# Nanobody variants against a baseplate assembly protein

The surface that this nanobody (VHH) covers on its target, a baseplate assembly protein, has two adjoining parts. One is a helix with its neighbouring loops, where hydrophobic side chains lie among charged ones. The other is a patch of β-strands rich in acidic residues and arginines.

Target sequence: MKQGTDAQSGKTLGGLAYLRQRFNDVINTPLGALVGARDFGSRLHELVDRNIDPGFEMQCYIRLAEAVASPANGLDDFILREMRAKPSGDGNVLIDLRGDWRFGDAPIHLEGLTLYARH

Starting binder sequence: EVQLVESGGGLVQPGGSLRLSCAASGFTFSDYSMSWVRQAPGKGLEWVATISADDGRTDYVDSVKGRFTISRDNAKKSLYLQMNSLRAEDTAVYYCAAFLYGKGFLEVLLNYRGQGTLVTVSS

Backbone model:
């Protein structure tokens, strides 16, 4: 089971809470942005400020599937099954995921992941 | 068993045309919206086009608008991509994907680790 440090509290973070933190980090880190870890992150930043159309959620899904499959992101404990993505009124994209977690029995959901607009 | 099998790729010169096909089985084809996605050498997956299951509405990535046409034949359980005025940047492996919404969530059927169909646009 993967563990890390909660960015806000400094305490050990594991289980689904750590999975959520890892997803938020990957979602909001453009590929190539981290010196020394250029393969870490995703291409989700490319979707900020897009109009919603039949292709938007497919484009979001593709970028998430890419990110989950990349070994550099450390998300191999999760299997993506379903997602929902919608813009919010502040330019962000709200993302909910459903999938399987290696260390759990039932499908899980990760709600309230946020792709932040440029700031 | 769900299967999506792409075909029709090949080598063409810039300005040329190709028609890609995707044969689907193992699911109710008419219930699913369909997309083409592609992967250029050394790059990530890129969405190309979508055709909606319910009303046949289409949408395209800006770089292919006016050049590519997505279509489907529900009776043949087949998806097509007519590609005209091909450019070097269209060189990629092309995959088809099926998707639908269940209770507001998108479910996608995509075998991006399959072979796809290779389109090479080169002089």
């Amino acid at each position: 089971m993967k563990q890390g440090t909660d960015a806000q509290s400094g305490k050990t973070l594991g289980g689904l809470a750590y999975l959520r933190q890892r997803f938020n980090d990957v979602i909001n880190t453009p590929l190539g942005a981290l010196v020394g870890a250029r393969d870490f992150g995703s291409r989700l930043h490319e979707l900020v400020d897009r109009n919603i159309d039949p292709g938007f959620e497919m484009q979001c899904y593709i970028r998430l599937a890419e990110a989950v499959a990349s070994p550099a992101n450390g998300l191999d404990d999760f299997i993506l099954r379903e997602m929902r993505a919608k813009p919010s009124g502040d330019g962000n994209v709200l993302i909910d995921l459903r999938g399987d977690w290696r260390f759990g029995d039932a499908p899980i959901h990760l709600e309230g992941l946020t792709l932040y607009a440029r700031h | 068993e769900v299967q999506l099998v792409e075909s029709g790729g090949g080598l063409v010169q810039p300005g040329g045309s190709l028609r890609l096909s995707c044969a689907a089985s193992g699911f109710t084809f008419s219930d699913y919206s369909m997309s083409w996605v592609r992967q250029a050498p050394g790059k990530g997956l890129e969405w190309v086009a979508t055709i909606s299951a319910d009303d046949g509405r289409t949408d395209y990535v800006d770089s292919v608008k006016g050049r590519f046409t997505i279509s489907r034949d529900n009776a043949k359980k087949s998806l097509y991509l007519q590609m005209n005025s091909l450019r070097a940047e269209d060189t990629a492996v092309y995959y088809c994907a099926a998707f639908l919404y269940g209770k507001g969530f998108l479910e996608v059927l995509l075998n991006y680790r399959g072979q796809g169909t290779l389109v090479t646009v080169s002089s």

All effects on binding described here, like the structures behind them, come from computational prediction and not from experiment. Residues are numbered sequentially along each chain, not by an antibody scheme. Each variant is made from, and compared with, the best design so far, called the parent.

## CDR3 and the target strands

Binder Phe105 to Asn, in CDR3, is read as a large loss for predicted binding. In the parent, the phenyl ring lies against target Glu82, Met83, Arg84, Asp96 and Arg98, whereas the variant cannot be placed on the target with confidence. Although most of these residues are charged, their aliphatic portions can support a ring, and a small amide probably covers them poorly.

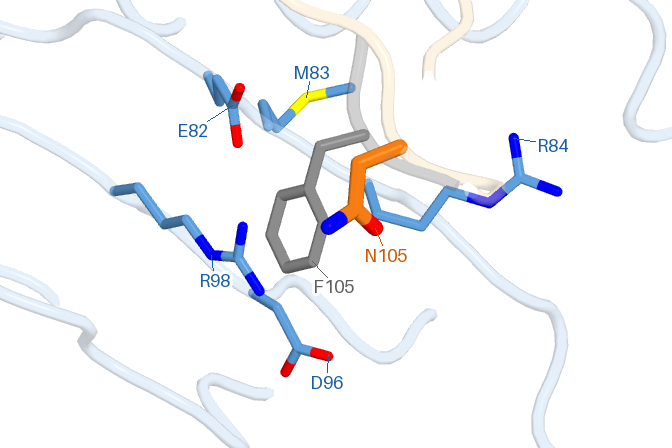
Binder Phe105 to Asn beside target Glu82, Met83, Arg84, Asp96 and Arg98, with the old side chain gray, the new one orange and target residues blue. In every panel, a dashed line is a polar contact in that particular model; a bond that most other predictions lack is treated as absent in the text.

The binder Leu106 to Val variant is classed as lowering predicted affinity. This CDR3 leucine rests against target Glu57 and shares a main-chain hydrogen bond with target Met83; with valine, no reliable binding mode emerges. Being shorter and β-branched, valine may fall short of the packing site or disturb the backbone pairing.

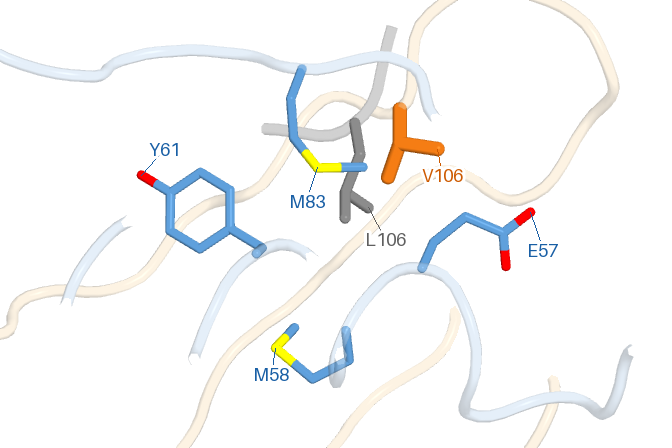
Binder Leu106 to Val, with target Glu57, Met58, Tyr61 and Met83.

For the binder Phe105 to Gln variant, computed affinity declines sharply. The ring's packing across the target strands again gives way to an uncertain complex. Glutamine reaches further than asparagine, so extra length in a polar side chain does not appear to replace the aromatic face.

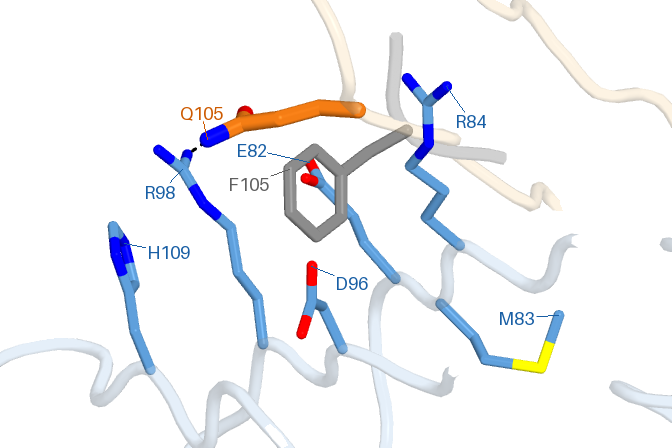
Binder Phe105 to Gln, with target Glu82, Met83, Arg84, Asp96, Arg98 and His109.

## Around the target helix and its preceding loop

With binder Tyr112 changed to Arg, the modelled interface is likely on a par with the parent's. The tyrosine, at the end of CDR3, only grazes target Ala65 and Ala69, and the arginine only grazes target Glu66. No salt bridge appears despite the opposite charges, consistent with a peripheral position. The parent keeps tyrosine.

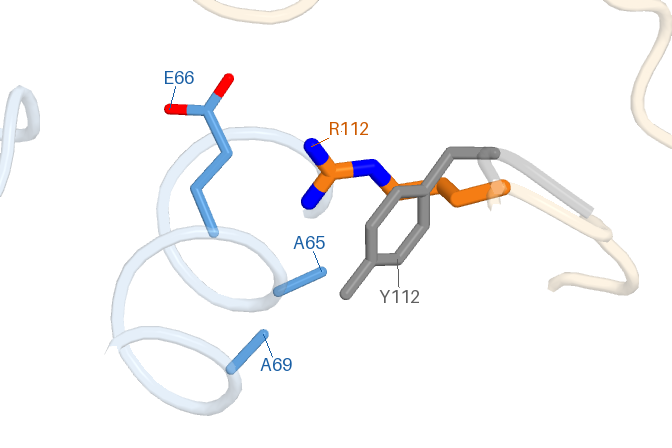
Binder Tyr112 to Arg, with target Ala65, Glu66 and Ala69.

In the modelled complex, binder Asp59 to Asn, in CDR2, is an affinity-neutral mutation. The aspartate contacts target Pro54 and the like-charged target Asp53, while asparagine keeps only the proline contact. Relief of repulsion may offset the lost packing, or both may be minor. The mutation is not carried forward.

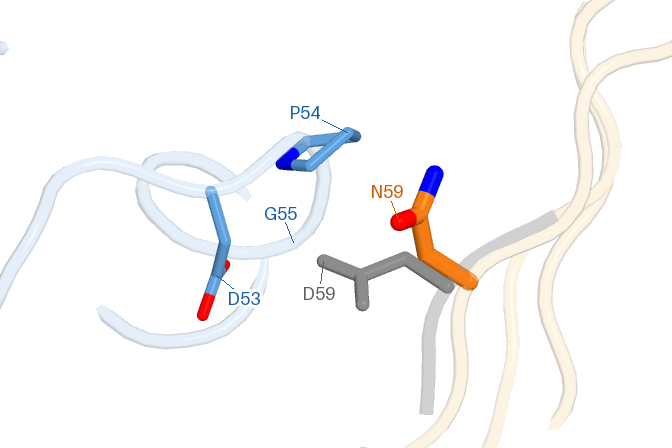
Binder Asp59 to Asn, with target Asp53, Pro54 and Gly55.

Carrying Ser35 to Gln in CDR1, the binder is predicted to be severely impaired in binding relative to the parent. Serine sits against target Met58, which binder Trp47, Phe99 and Val108 also contact, and the variant has no dependable docked arrangement. A plausible reading is that this crowded site has no room for glutamine.

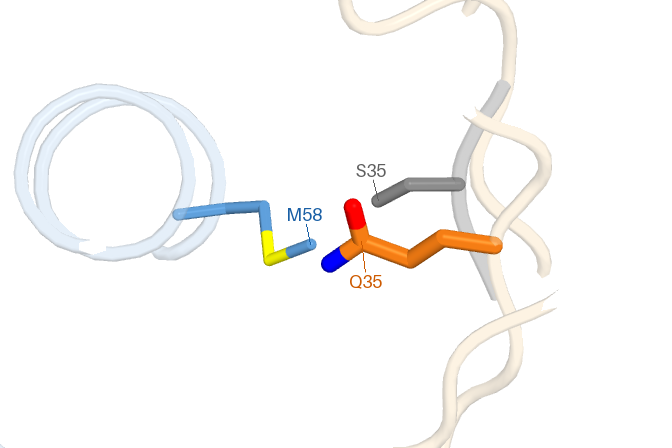
Binder Ser35 to Gln, with target Met58.

Binder Ala53 to Ser amounts to no real change in predicted binding. Neither residue makes a lasting contact with the target from this CDR2 position, so the added hydroxyl presumably has nothing to engage. Alanine stays.

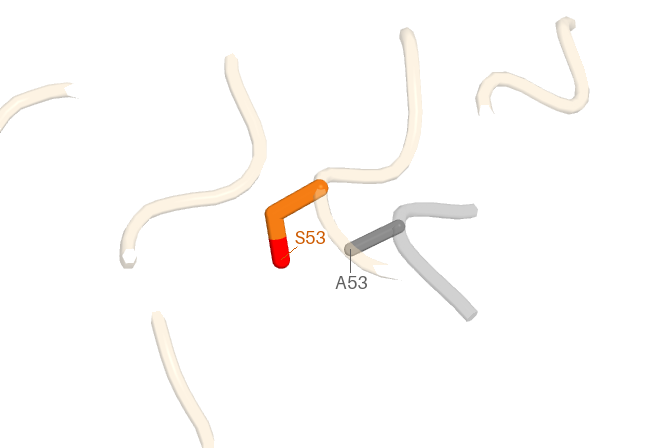
Binder Ala53 to Ser, with no target residue near enough to be drawn.

The binder Ser52 to Tyr variant is classed as enhancing predicted affinity. Serine at this CDR2 position has no persistent target contact, whereas tyrosine brushes target Pro54. The larger side chain may help fill the rim of the interface, although so light a contact hardly explains the gain. This variant becomes the parent.

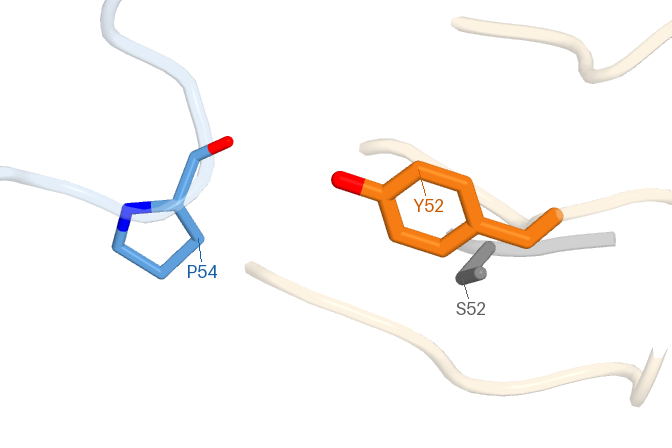
Binder Ser52 to Tyr, with target Pro54.

## CDR3 along target Arg81 to Arg84

For the binder Phe105 to Ile variant, predicted affinity falls steeply. Where phenylalanine spans the strand patch, isoleucine yields no well-defined complex. Together with the two amides, this suggests that hydrophobicity alone is insufficient and that the site prefers a broad, flat ring.

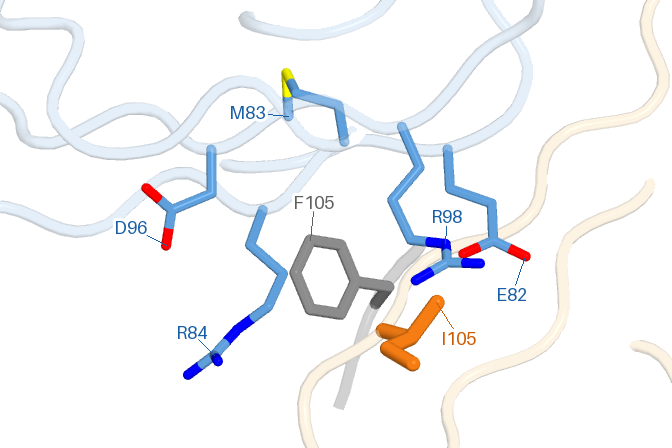
Binder Phe105 to Ile, with target Glu82, Met83, Arg84, Asp96 and Arg98.

With binder Glu107 changed to Pro, the computed interface is likely far poorer than the parent's. The glutamate lies against target Glu82, an unfavourable pairing of charges, yet the proline variant cannot be positioned reliably. Proline restricts the backbone and may distort the neighbouring hydrogen bond between binder Leu106 and target Met83, outweighing any electrostatic relief.

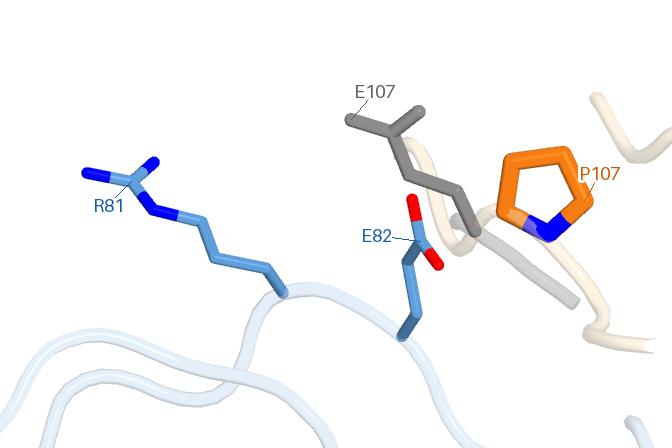
Binder Glu107 to Pro, with target Arg81 and Glu82.

In the modelled complex, binder Gly104 to Glu is an affinity-reducing mutation. Both residues make only marginal contact with target Arg84, and the new carboxylate forms no salt bridge with it. The contacts do not account for the loss; the loop may need a conformation that glycine adopts more easily.

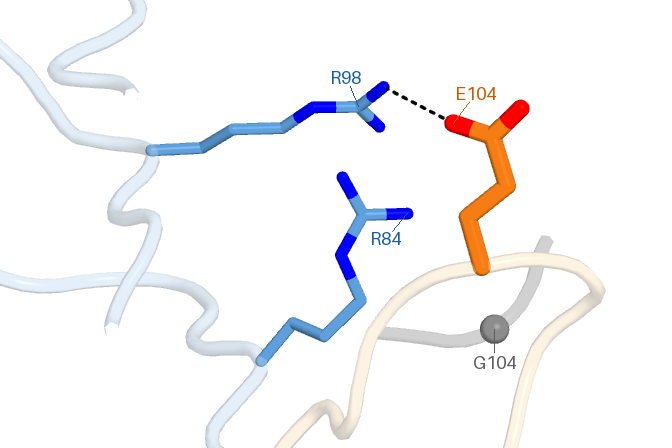
Binder Gly104 to Glu, with target Arg84 and Arg98.

Carrying Glu107 to Arg, the binder is expected to bind better than the parent. Arginine preserves the packing against target Glu82 and replaces the like-charge pairing with a salt bridge. Turning repulsion into attraction is the likely source of the gain. The new parent carries both Tyr52 and Arg107.

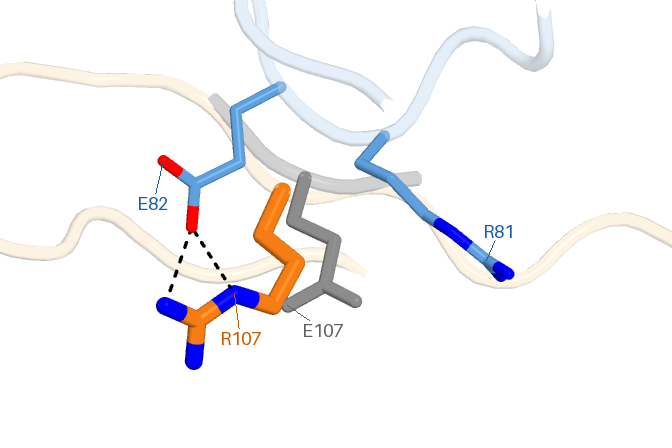
Binder Glu107 to Arg, with target Arg81 and Glu82.

## The CDR2 rim

Binder Tyr52 to Gln is read as making little difference to predicted binding. In this parent the tyrosine skims target Gly55, while glutamine holds no consistent contact. The earlier gain over serine therefore seems not to require an aromatic ring or its light touch on the target. Tyrosine is retained.

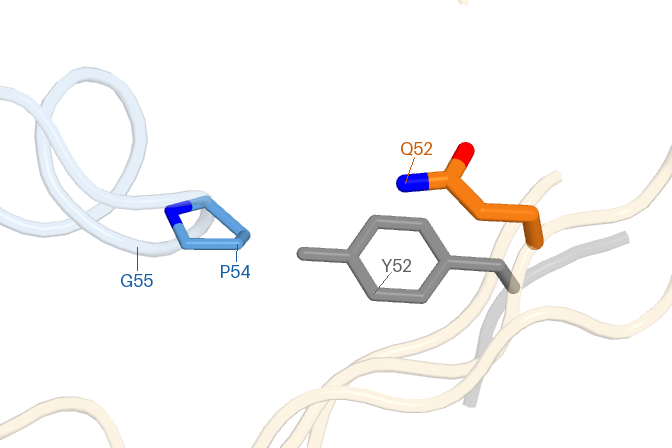
Binder Tyr52 to Gln, with target Pro54 and Gly55.

## CDR3 around target Glu82

The binder Arg107 to Thr variant is annotated as affinity-lowering in the prediction. Packing and a salt bridge with target Glu82 give way to glancing contacts with target Arg81 and Glu82. A short, neutral side chain apparently cannot replace the reach and charge of arginine.

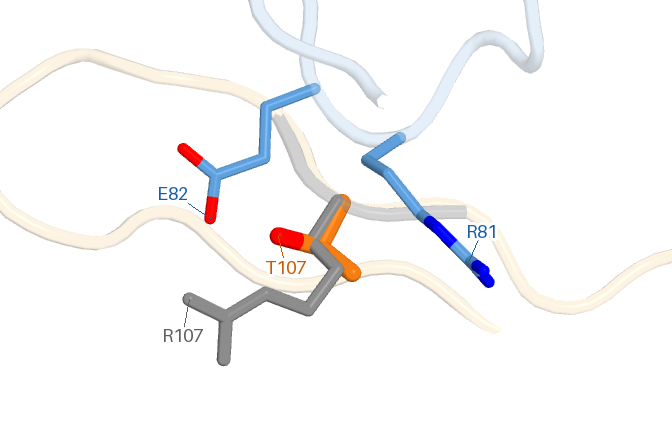
Binder Arg107 to Thr, with target Arg81 and Glu82.

For the binder Arg107 to Gly variant, modelled affinity drops greatly. No side chain remains to pair with target Glu82, and the binder's placement becomes uncertain. Because the loss exceeds that with threonine, charge is probably not the whole explanation: glycine may also loosen the segment that presents binder Phe105 and Leu106.

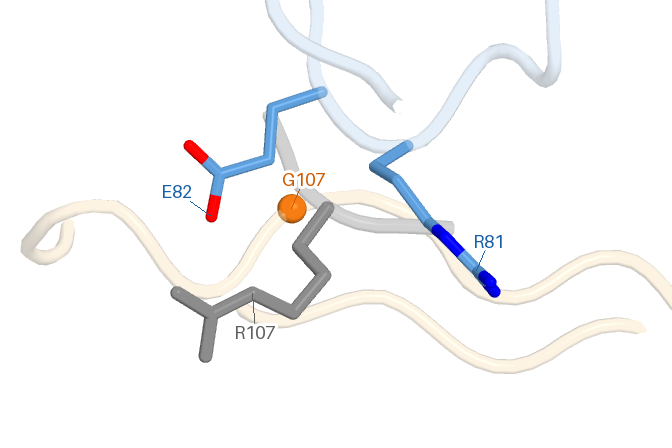
Binder Arg107 to Gly, laid onto the parent's pose, with target Arg81 and Glu82.

With binder Gly102 changed to Tyr, the predicted interface is likely better than the parent's. Glycine has no stable target contact, and tyrosine just reaches target Glu82. Elsewhere, binder framework Glu46 gains a salt bridge with target Arg63, while also approaching the like-charged target Glu46. The benefit may thus come partly from a small shift in how the binder sits, since the direct contact is slight. The mutation is kept.

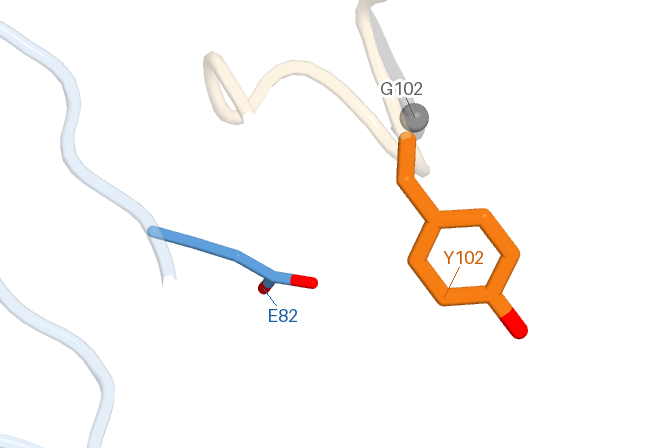
Binder Gly102 to Tyr, with target Glu82.

## The interface as a whole

The best design of the series combines Ser52 to Tyr, Gly102 to Tyr and Glu107 to Arg. It ranks far above the starting design in predicted binding, although its interface is modelled with only moderate confidence.

Final binder sequence: EVQLVESGGGLVQPGGSLRLSCAASGFTFSDYSMSWVRQAPGKGLEWVATIYADDGRTDYVDSVKGRFTISRDNAKKSLYLQMNSLRAEDTAVYYCAAFLYYKGFLRVLLNYRGQGTLVTVSS

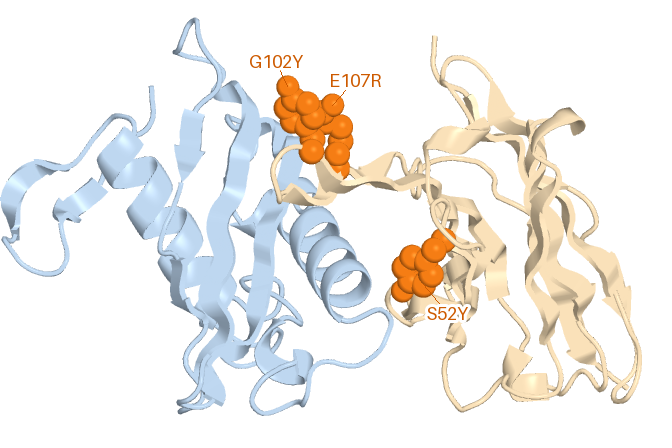
The whole final complex, with the target pale blue, the binder pale orange and side chains that differ from the start as orange spheres.

On the target strands, the predictions favor a CDR3 with phenylalanine at 105 over Asn, Gln or Ile, and leucine over valine at 106, where the backbone pairs with target Met83. At binder position 107 they favor a long, positive side chain, arginine, that bridges to target Glu82.

On the helix, binder Trp47, Phe99 and Val108 gather around target Met58, binder Val37 and Leu45 cover target Ile62, and binder Tyr101 hydrogen-bonds to target Glu57. Binder Glu46 pairs with target Arg43 and Arg63. These positions are not varied, so their roles rest on modelled contacts alone.

At the binder's rim, the predictions favor tyrosine over glycine at 102 and over serine at 52, where glutamine serves about as well, and they are indifferent to the mutations tried at 53, 59 and 112. They disfavor losing the ring at 105, enlarging Ser35 to glutamine, replacing Gly104 with glutamate, and placing an acidic or short residue at 107, with proline and glycine especially costly.